The surface this binder covers runs along the exposed edge of a β-strand and across neighboring aromatic and aliphatic side chains, with charged residues around the rim. It belongs to an SH3 domain-containing protein from Flavobacteriaceae.

Here is the target: MKKILLFGFIIVSINLHSQIMTRYFIEGVEIVDYVTLEICADSINGINNVELIAEKTTHKNQANIDQLVNYIKSFDYPKDGPLIGRCGNLAFSFMNPEFENLKLNENEIEECSKFRLGNYSYHHINHQDTKIKRRKKMQKEKSYKSRQIYSINWTSNSTYTLTYKRMSDDNLKNLIGEKIEVEILKLLDNDGYVYRSTSPKGIVYYGAIYKSKK

And here is the starting minibinder, 74 residues long: MRKLIMEEEEDENGKTFYLLYIIEIDEDDDDDDVRLVVIRVNEDGSSEIIKTSVSSDDDASRFPPISFSFNDRR

Co-folded model of the target and the binder:
Amino acid sequence: MKKILLFGFIIVSINLHSQIMTRYFIEGVEIVDYVTLEICADSINGINNVELIAEKTTHKNQANIDQLVNYIKSFDYPKDGPLIGRCGNLAFSFMNPEFENLKLNENEIEECSKFRLGNYSYHHINHQDTKIKRRKKMQKEKSYKSRQIYSINWTSNSTYTLTYKRMSDDNLKNLIGEKIEVEILKLLDNDGYVYRSTSPKGIVYYGAIYKSKK
Amino acid sequence: MRKLIMEEEEDENGKTFYLLYIIEIDEDDDDDDVRLVVIRVNEDGSSEIIKTSVSSDDDASRFPPISFSFNDRR
């Protein structure tokens, strides 16, 4: 069933109201914490189950987790949607509130030149095995089943763009030629950094990357 | 009002994907206090946020970045 009319209506509403990105900051988070909830739905109750998936969760404050669970339970879901009779995982990222207003000082900006090359890994529960190889003009990201190749262009000592160049994931191929804007916000002890990135669609993400020996 | 809406879509190659809408509207204000996240959900288990929106007077949204995947084990 195509639902072009509903999709078109929501797009118009989004364009009228959306000029600002969504970010989320939670006290007590040091870099980025993750919370994963299983949600299930049925045709009688809508959302009928919201459960923490502990093995995909790194956040430790149970009050914050309970608050998120109750928040998701409060959402209404239509009785005839594709989630009816199924379950799915909602994964959330929580950020350290200090990162929202962080700026590097002049010495820290100069120090960012050490990140031009090398091997890296992401601070992300779902991307721990992604290996990043950064060269002067290229960044390759390889995981078990995927290989993504970006060009990298440093636009200042602490900012760079990644351009989608070659993507093994079919869902990313429509982004070839598009750019991700990245700003380094904080230097980490193990030759890593906290970053803010802006996707081609204008979505802001926060994350961290660590330099690896391999 | 808080709604989760999921719609099934088809790309130009016939592959199914889903759009998950997470919508929050402040019922005490009838003009512009809407929080929206739209997530594309692919059959291979990947997802991405394709749109976010908050009202102009709520620049510091408390809704975290989200991804979604169907749980094949159920």

Every structure and outcome that follows is computed, and none is measured. At the start, binder residues 65 to 71 pair backbone to backbone with the target stretch from Cys87 to Ser93, while the binder's first strand lies against target Phe75 and Asp76. We compare each variant with the best design so far, the reference.

We begin with Arg2Lys. Binder Arg2 rests against target Tyr71, Ser74 and Phe75, hydrogen-bonds to Ser74, and pairs its backbone with Asp76. The modeled complex suggests that the edit leaves binding about the same. Lysine keeps these contacts, so either long, positive side chain seems to serve. The starting design remains the reference.

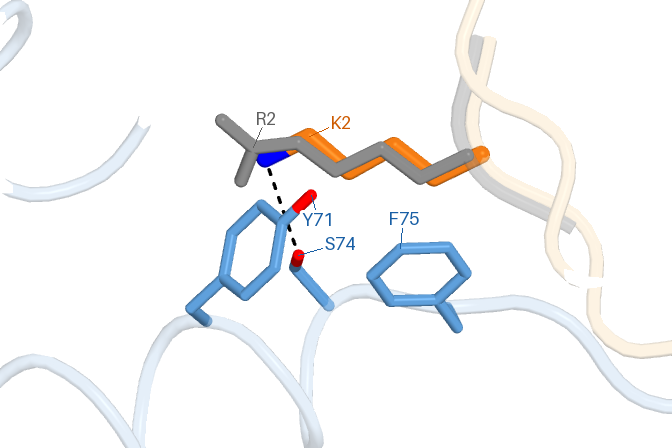
Arg2Lys beside target Tyr71, Ser74 and Phe75, with the old side chain in gray, the new one in orange and the target's residues in blue. Each close-up shows one of several predicted models, with close polar atoms joined by dashes; the description keeps to bonds found in a majority of the models.

Next is Asp44Asn/Pro65Ala. Binder Asp44, in a loop, hydrogen-bonds to target Asn171, and Pro65 touches and pairs with target Ser93. This mutant should bind more avidly than the reference, and both edits go forward. The pose shifts, Asn44 bonds to target Asp169, and Ala65 keeps the backbone pairing. Binder Asn71 gains a hydrogen bond to target Asn89, and binder Arg73 a salt bridge to target Glu38. Shedding a negative charge near Asp169 may help, as may removing proline from a strand, but we cannot divide the credit.

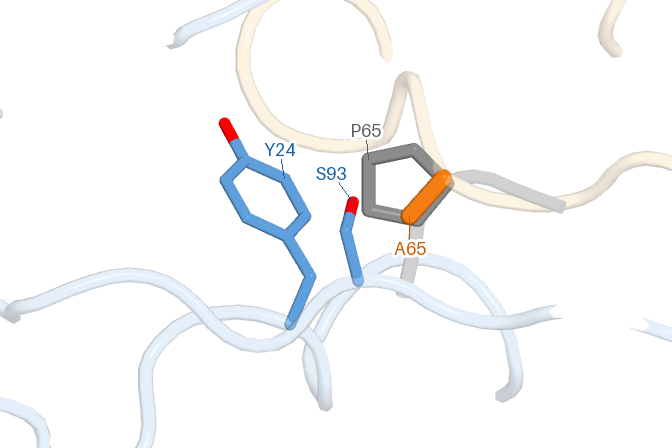
Pro65Ala, with target Tyr24 and Ser93.

Now take Tyr18Trp/Arg73Trp. Binder Tyr18 leans on target Pro82, and Arg73 makes that salt bridge to Glu38. We drop this variant, which is predicted to bind far worse. It has no reliable pose, so there are no new contacts to read. Crowding at Pro82 or loss of the charge pair could be responsible.

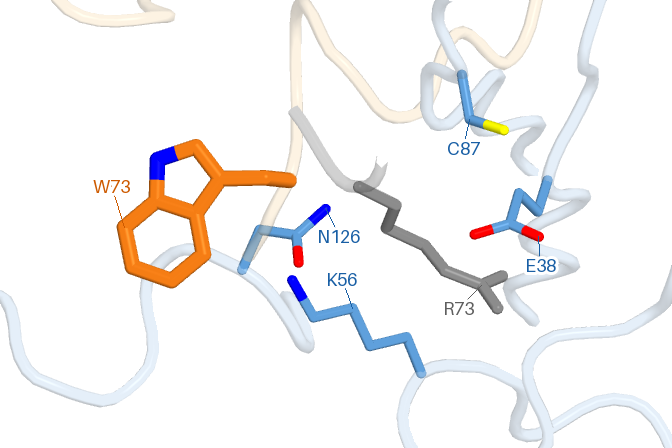
Arg73Trp laid onto the reference pose, with target Glu38, Lys56, Cys87 and Asn126.

With Leu4Lys we turn to the first strand, where binder Leu4 nestles against target Ile47 and Phe75 and pairs with the backbone of Asp76. In the model, this edit severely impairs binding, and we discard it. No convincing complex emerges, probably because a charge is costly to bury among these nonpolar side chains.

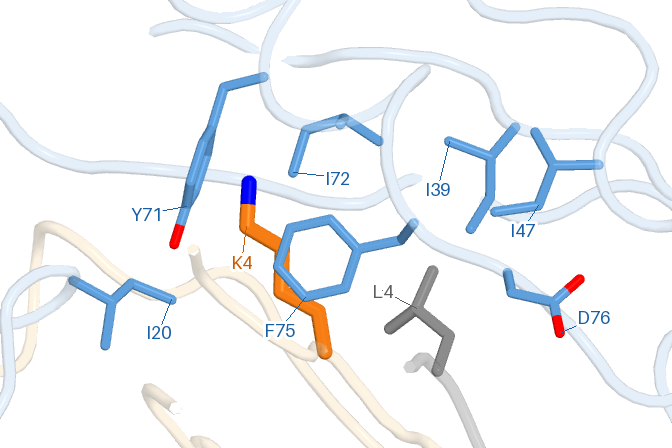
Leu4Lys laid onto the reference pose, near target Ile47, Phe75 and Asp76.

Ser53Asp changes a residue in the binder's fourth strand that has no lasting contact with the target. The binder bearing it is expected to stick about as well as the reference. The pose moves, but aspartate finds no steady partner either, which likely explains the indifference. We keep serine.

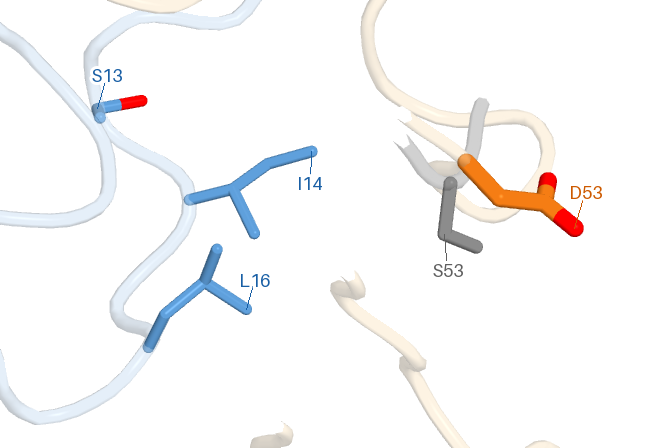
Ser53Asp, with target Ser13, Ile14 and Leu16.

On the same strand comes Ile50Val, where the isoleucine lies against target Lys201. Following this edit, predicted binding is about as strong as before. Valine still reaches Lys201, although the pose shifts and binder Arg73 loses its salt bridge. A smaller nonpolar branch seems sufficient, and the reference stands.

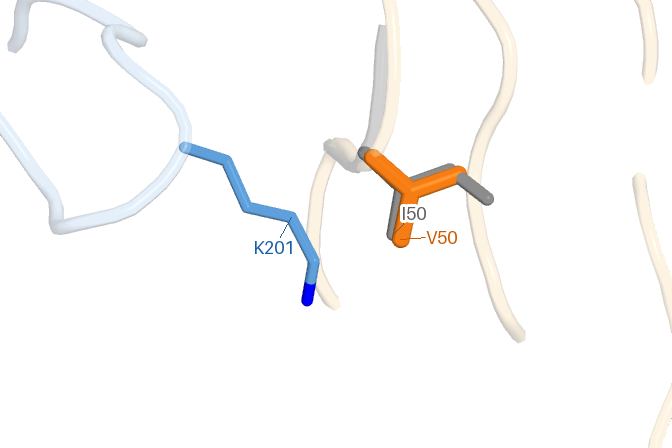
Ile50Val beside target Lys201.

We return to the pairing strand with Ala65Lys. Binder Ala65 meets the target only through its backbone bond with Ser93. The modeled complex suggests that the edit tightens binding, and this becomes the reference. Lysine keeps that bond, lies against target Tyr24 and Tyr205, and hydrogen-bonds to the backbone of Val204. As the pose adjusts, binder Arg62 pairs with the backbone of target Tyr24, and binder Pro64 moves from Tyr24 to Arg23. Length probably matters here: lysine's hydrocarbon stem can cover aromatic surface while its tip reaches a carbonyl.

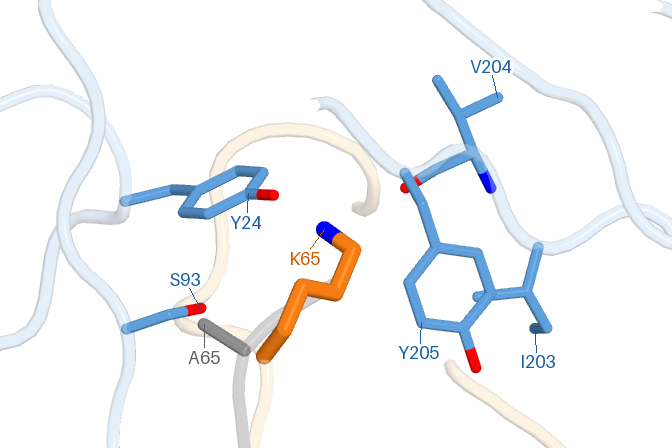
Ala65Lys among target Tyr24, Ser93, Ile203, Val204 and Tyr205.

Asp26Met alters a residue in the binder's second strand with no stable target partner. The mutant should bind much as the reference does. Binder Arg35 picks up a contact with target Thr22, but methionine itself gains no steady hold, so its nonpolar surface apparently goes unused. Aspartate stays.

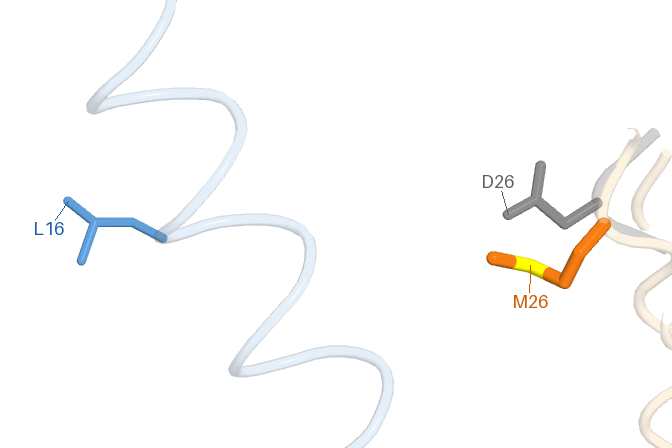
Asp26Met, with target Leu16.

Now consider Leu4Trp. In the current reference, binder Leu4 touches target Ile47, Phe75 and Tyr77 and still pairs with Asp76. Predicted binding is far worse, so this variant is dropped. The model cannot place it with confidence. Taken with the lysine result, this suggests that the site needs both nonpolar character and modest size.

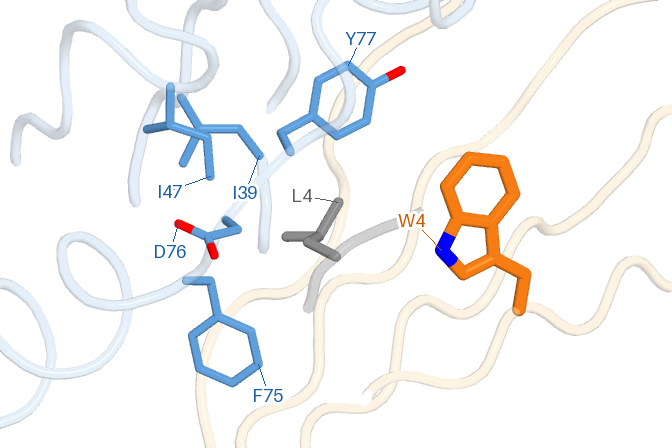
Leu4Trp laid onto the reference pose, among target Ile39, Ile47, Phe75, Asp76 and Tyr77.

Glu24Ala/Ser67Thr changes two strands at once. Binder Glu24 touches and hydrogen-bonds to target Tyr71, while Ser67 pairs with the backbone of target Ala91. Introduced together, these edits impair computed binding, and neither is kept. Thr67 preserves the pairing, whereas Ala24 only grazes Tyr71 and Phe75. The lost hydrogen bond is a plausible cause, though the threonine may contribute too.

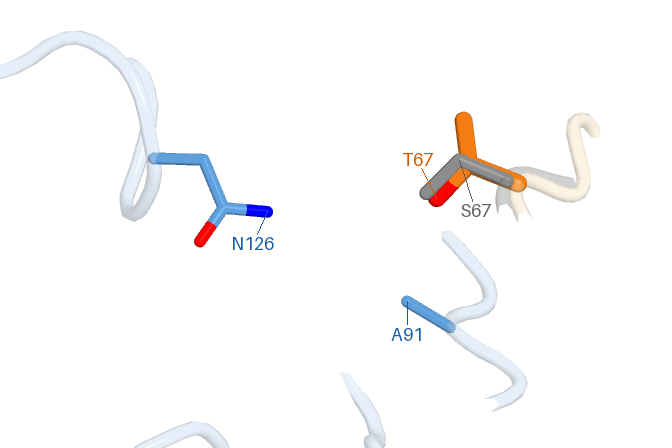
Ser67Thr, with target Ala91 and Asn126.

Farther along the pairing strand is Phe70Trp. Binder Phe70 sits against target Leu83 and Arg86. The binder bearing tryptophan is predicted to stick less well, so phenylalanine stays. The new ring touches the same residues, but binder Phe68 loses contact with target Asn89. The extra bulk may disturb the strand's fit.

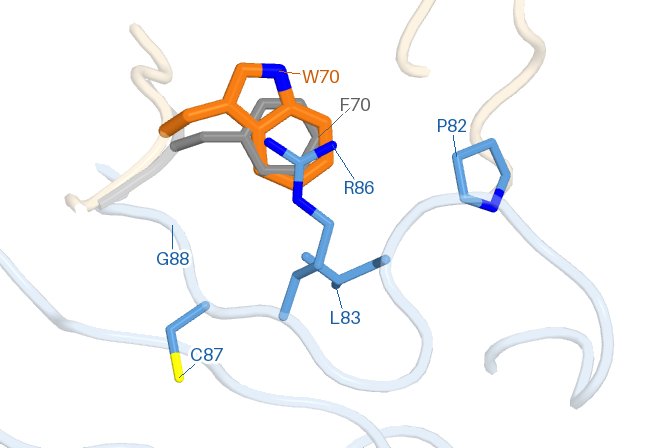
Phe70Trp near target Pro82, Leu83 and Arg86.

Tyr18Arg replaces the binder ring that rests on target Pro82. Following this edit, the binder is expected to bind far more weakly, and we set it aside. There is no trustworthy pose to inspect. Aromatic rings stack well on proline, and arginine might also be repelled by target Arg86. Since the tryptophan-containing variant fared badly too, tyrosine's particular shape may matter, although that variant carried a second edit.

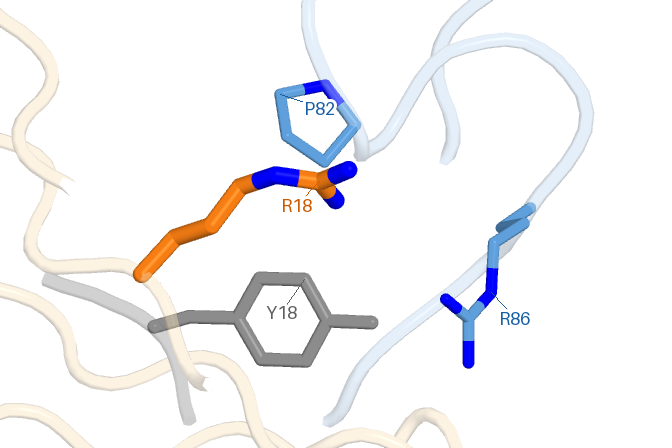
Tyr18Arg laid onto the reference pose, with target Pro82 and Arg86.

With Ile50Asp we revisit the binder isoleucine that touches target Lys201. The modeled complex suggests that the edit loosens binding, so the reference holds. Yet aspartate keeps the contact and adds a salt bridge. Given that valine is tolerated, the likely lesson is that a branched nonpolar residue suits this strand, and the charge pair does not repay the cost of stripping water from aspartate.

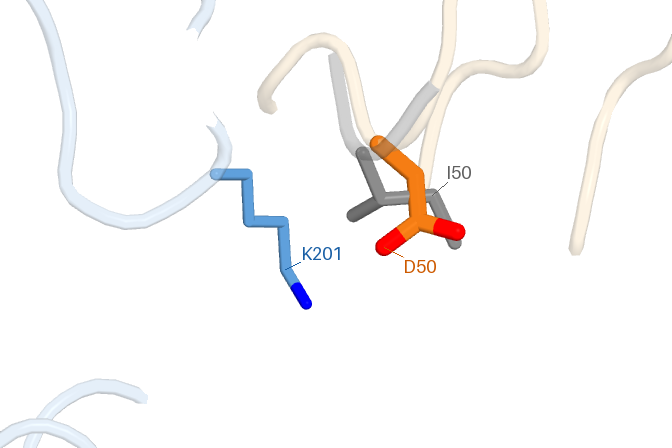
Ile50Asp beside target Lys201.

Phe63Met lies in the binder loop before the pairing strand, where phenylalanine just brushes target Tyr24. This mutant should bind more avidly, and it becomes the reference. Methionine only skims target Met21 and Tyr24, so its own contacts hardly explain the gain. Binder Arg62 now lies against target Glu100 and binder Pro64 leaves target Arg23, suggesting that a flexible side chain lets the loop settle differently.

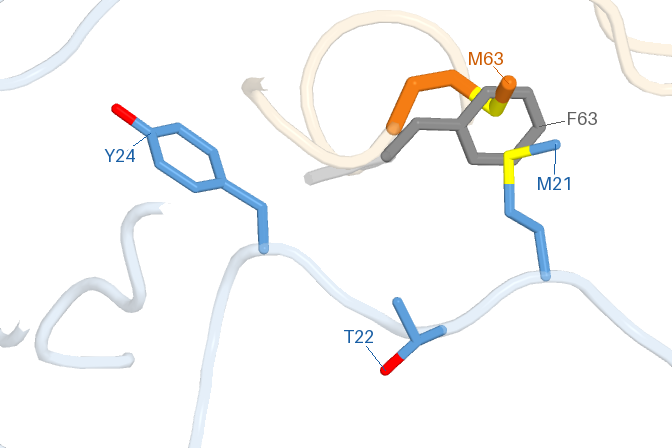
Phe63Met near target Met21, Thr22 and Tyr24.

We test Arg2Lys again in this background, where binder Arg2 still touches target Tyr71, Ser74 and Phe75. The prediction is no real gain and no real loss. Lysine lies less closely against Ser74 but keeps the hydrogen bonds to it and to the Asp76 backbone, which apparently suffices. Arginine stays.

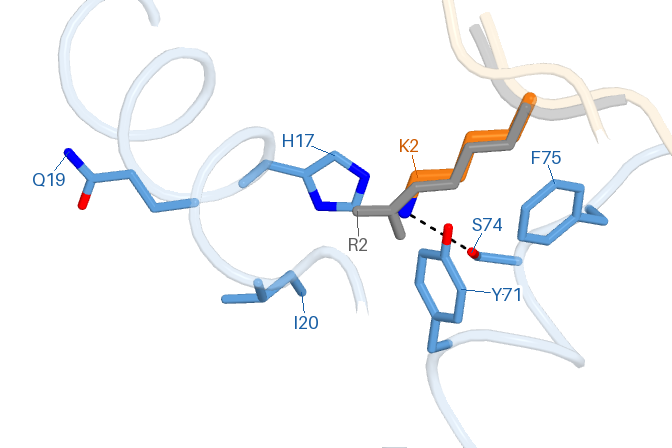
Arg2Lys, with target Tyr71, Ser74 and Phe75.

The best design overall carries Asp44Asn, Phe63Met and Pro65Lys, the last reached by way of alanine. Its interface is confidently modeled, and it is predicted to bind far better than the start.

Its sequence is: MRKLIMEEEEDENGKTFYLLYIIEIDEDDDDDDVRLVVIRVNENGSSEIIKTSVSSDDDASRMPKISFSFNDRR

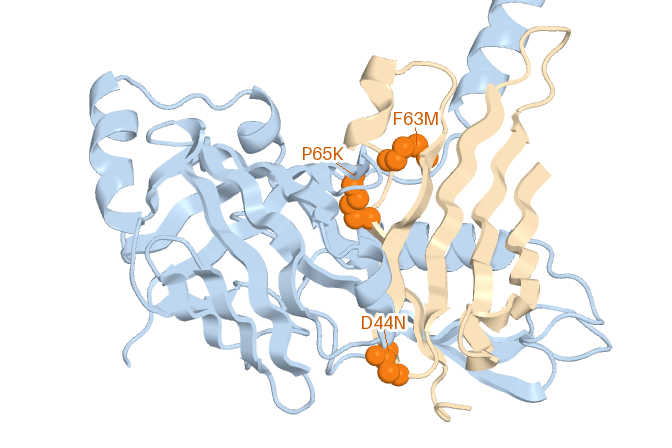
The whole final complex, with the target in pale blue, the binder in pale orange and the side chains that differ from the start as orange spheres.

So what does this target want? The predictions favor a binder strand paired along target Cys87 to Ser93, with lysine at binder position 65 reaching Tyr24, Val204 and Tyr205, and phenylalanine at 70 against Leu83 and Arg86. Binder Ile66 and Phe68 also cover this strand, though neither is varied here. On the neighboring patch, they favor leucine at 4 against target Ile47 and Phe75, tyrosine at 18 on Pro82, and arginine or lysine at 2.

Around the rim, they favor methionine at binder position 63 and isoleucine or valine at 50. Asparagine at 44 and glutamate at 24 are reasonable to keep, with evidence only from paired edits, while 26 and 53 tolerate the changes tried. The predictions argue against charge at 4 or 18, tryptophan at 4 or 70, and giving up the nonpolar contact at 50 for a salt bridge.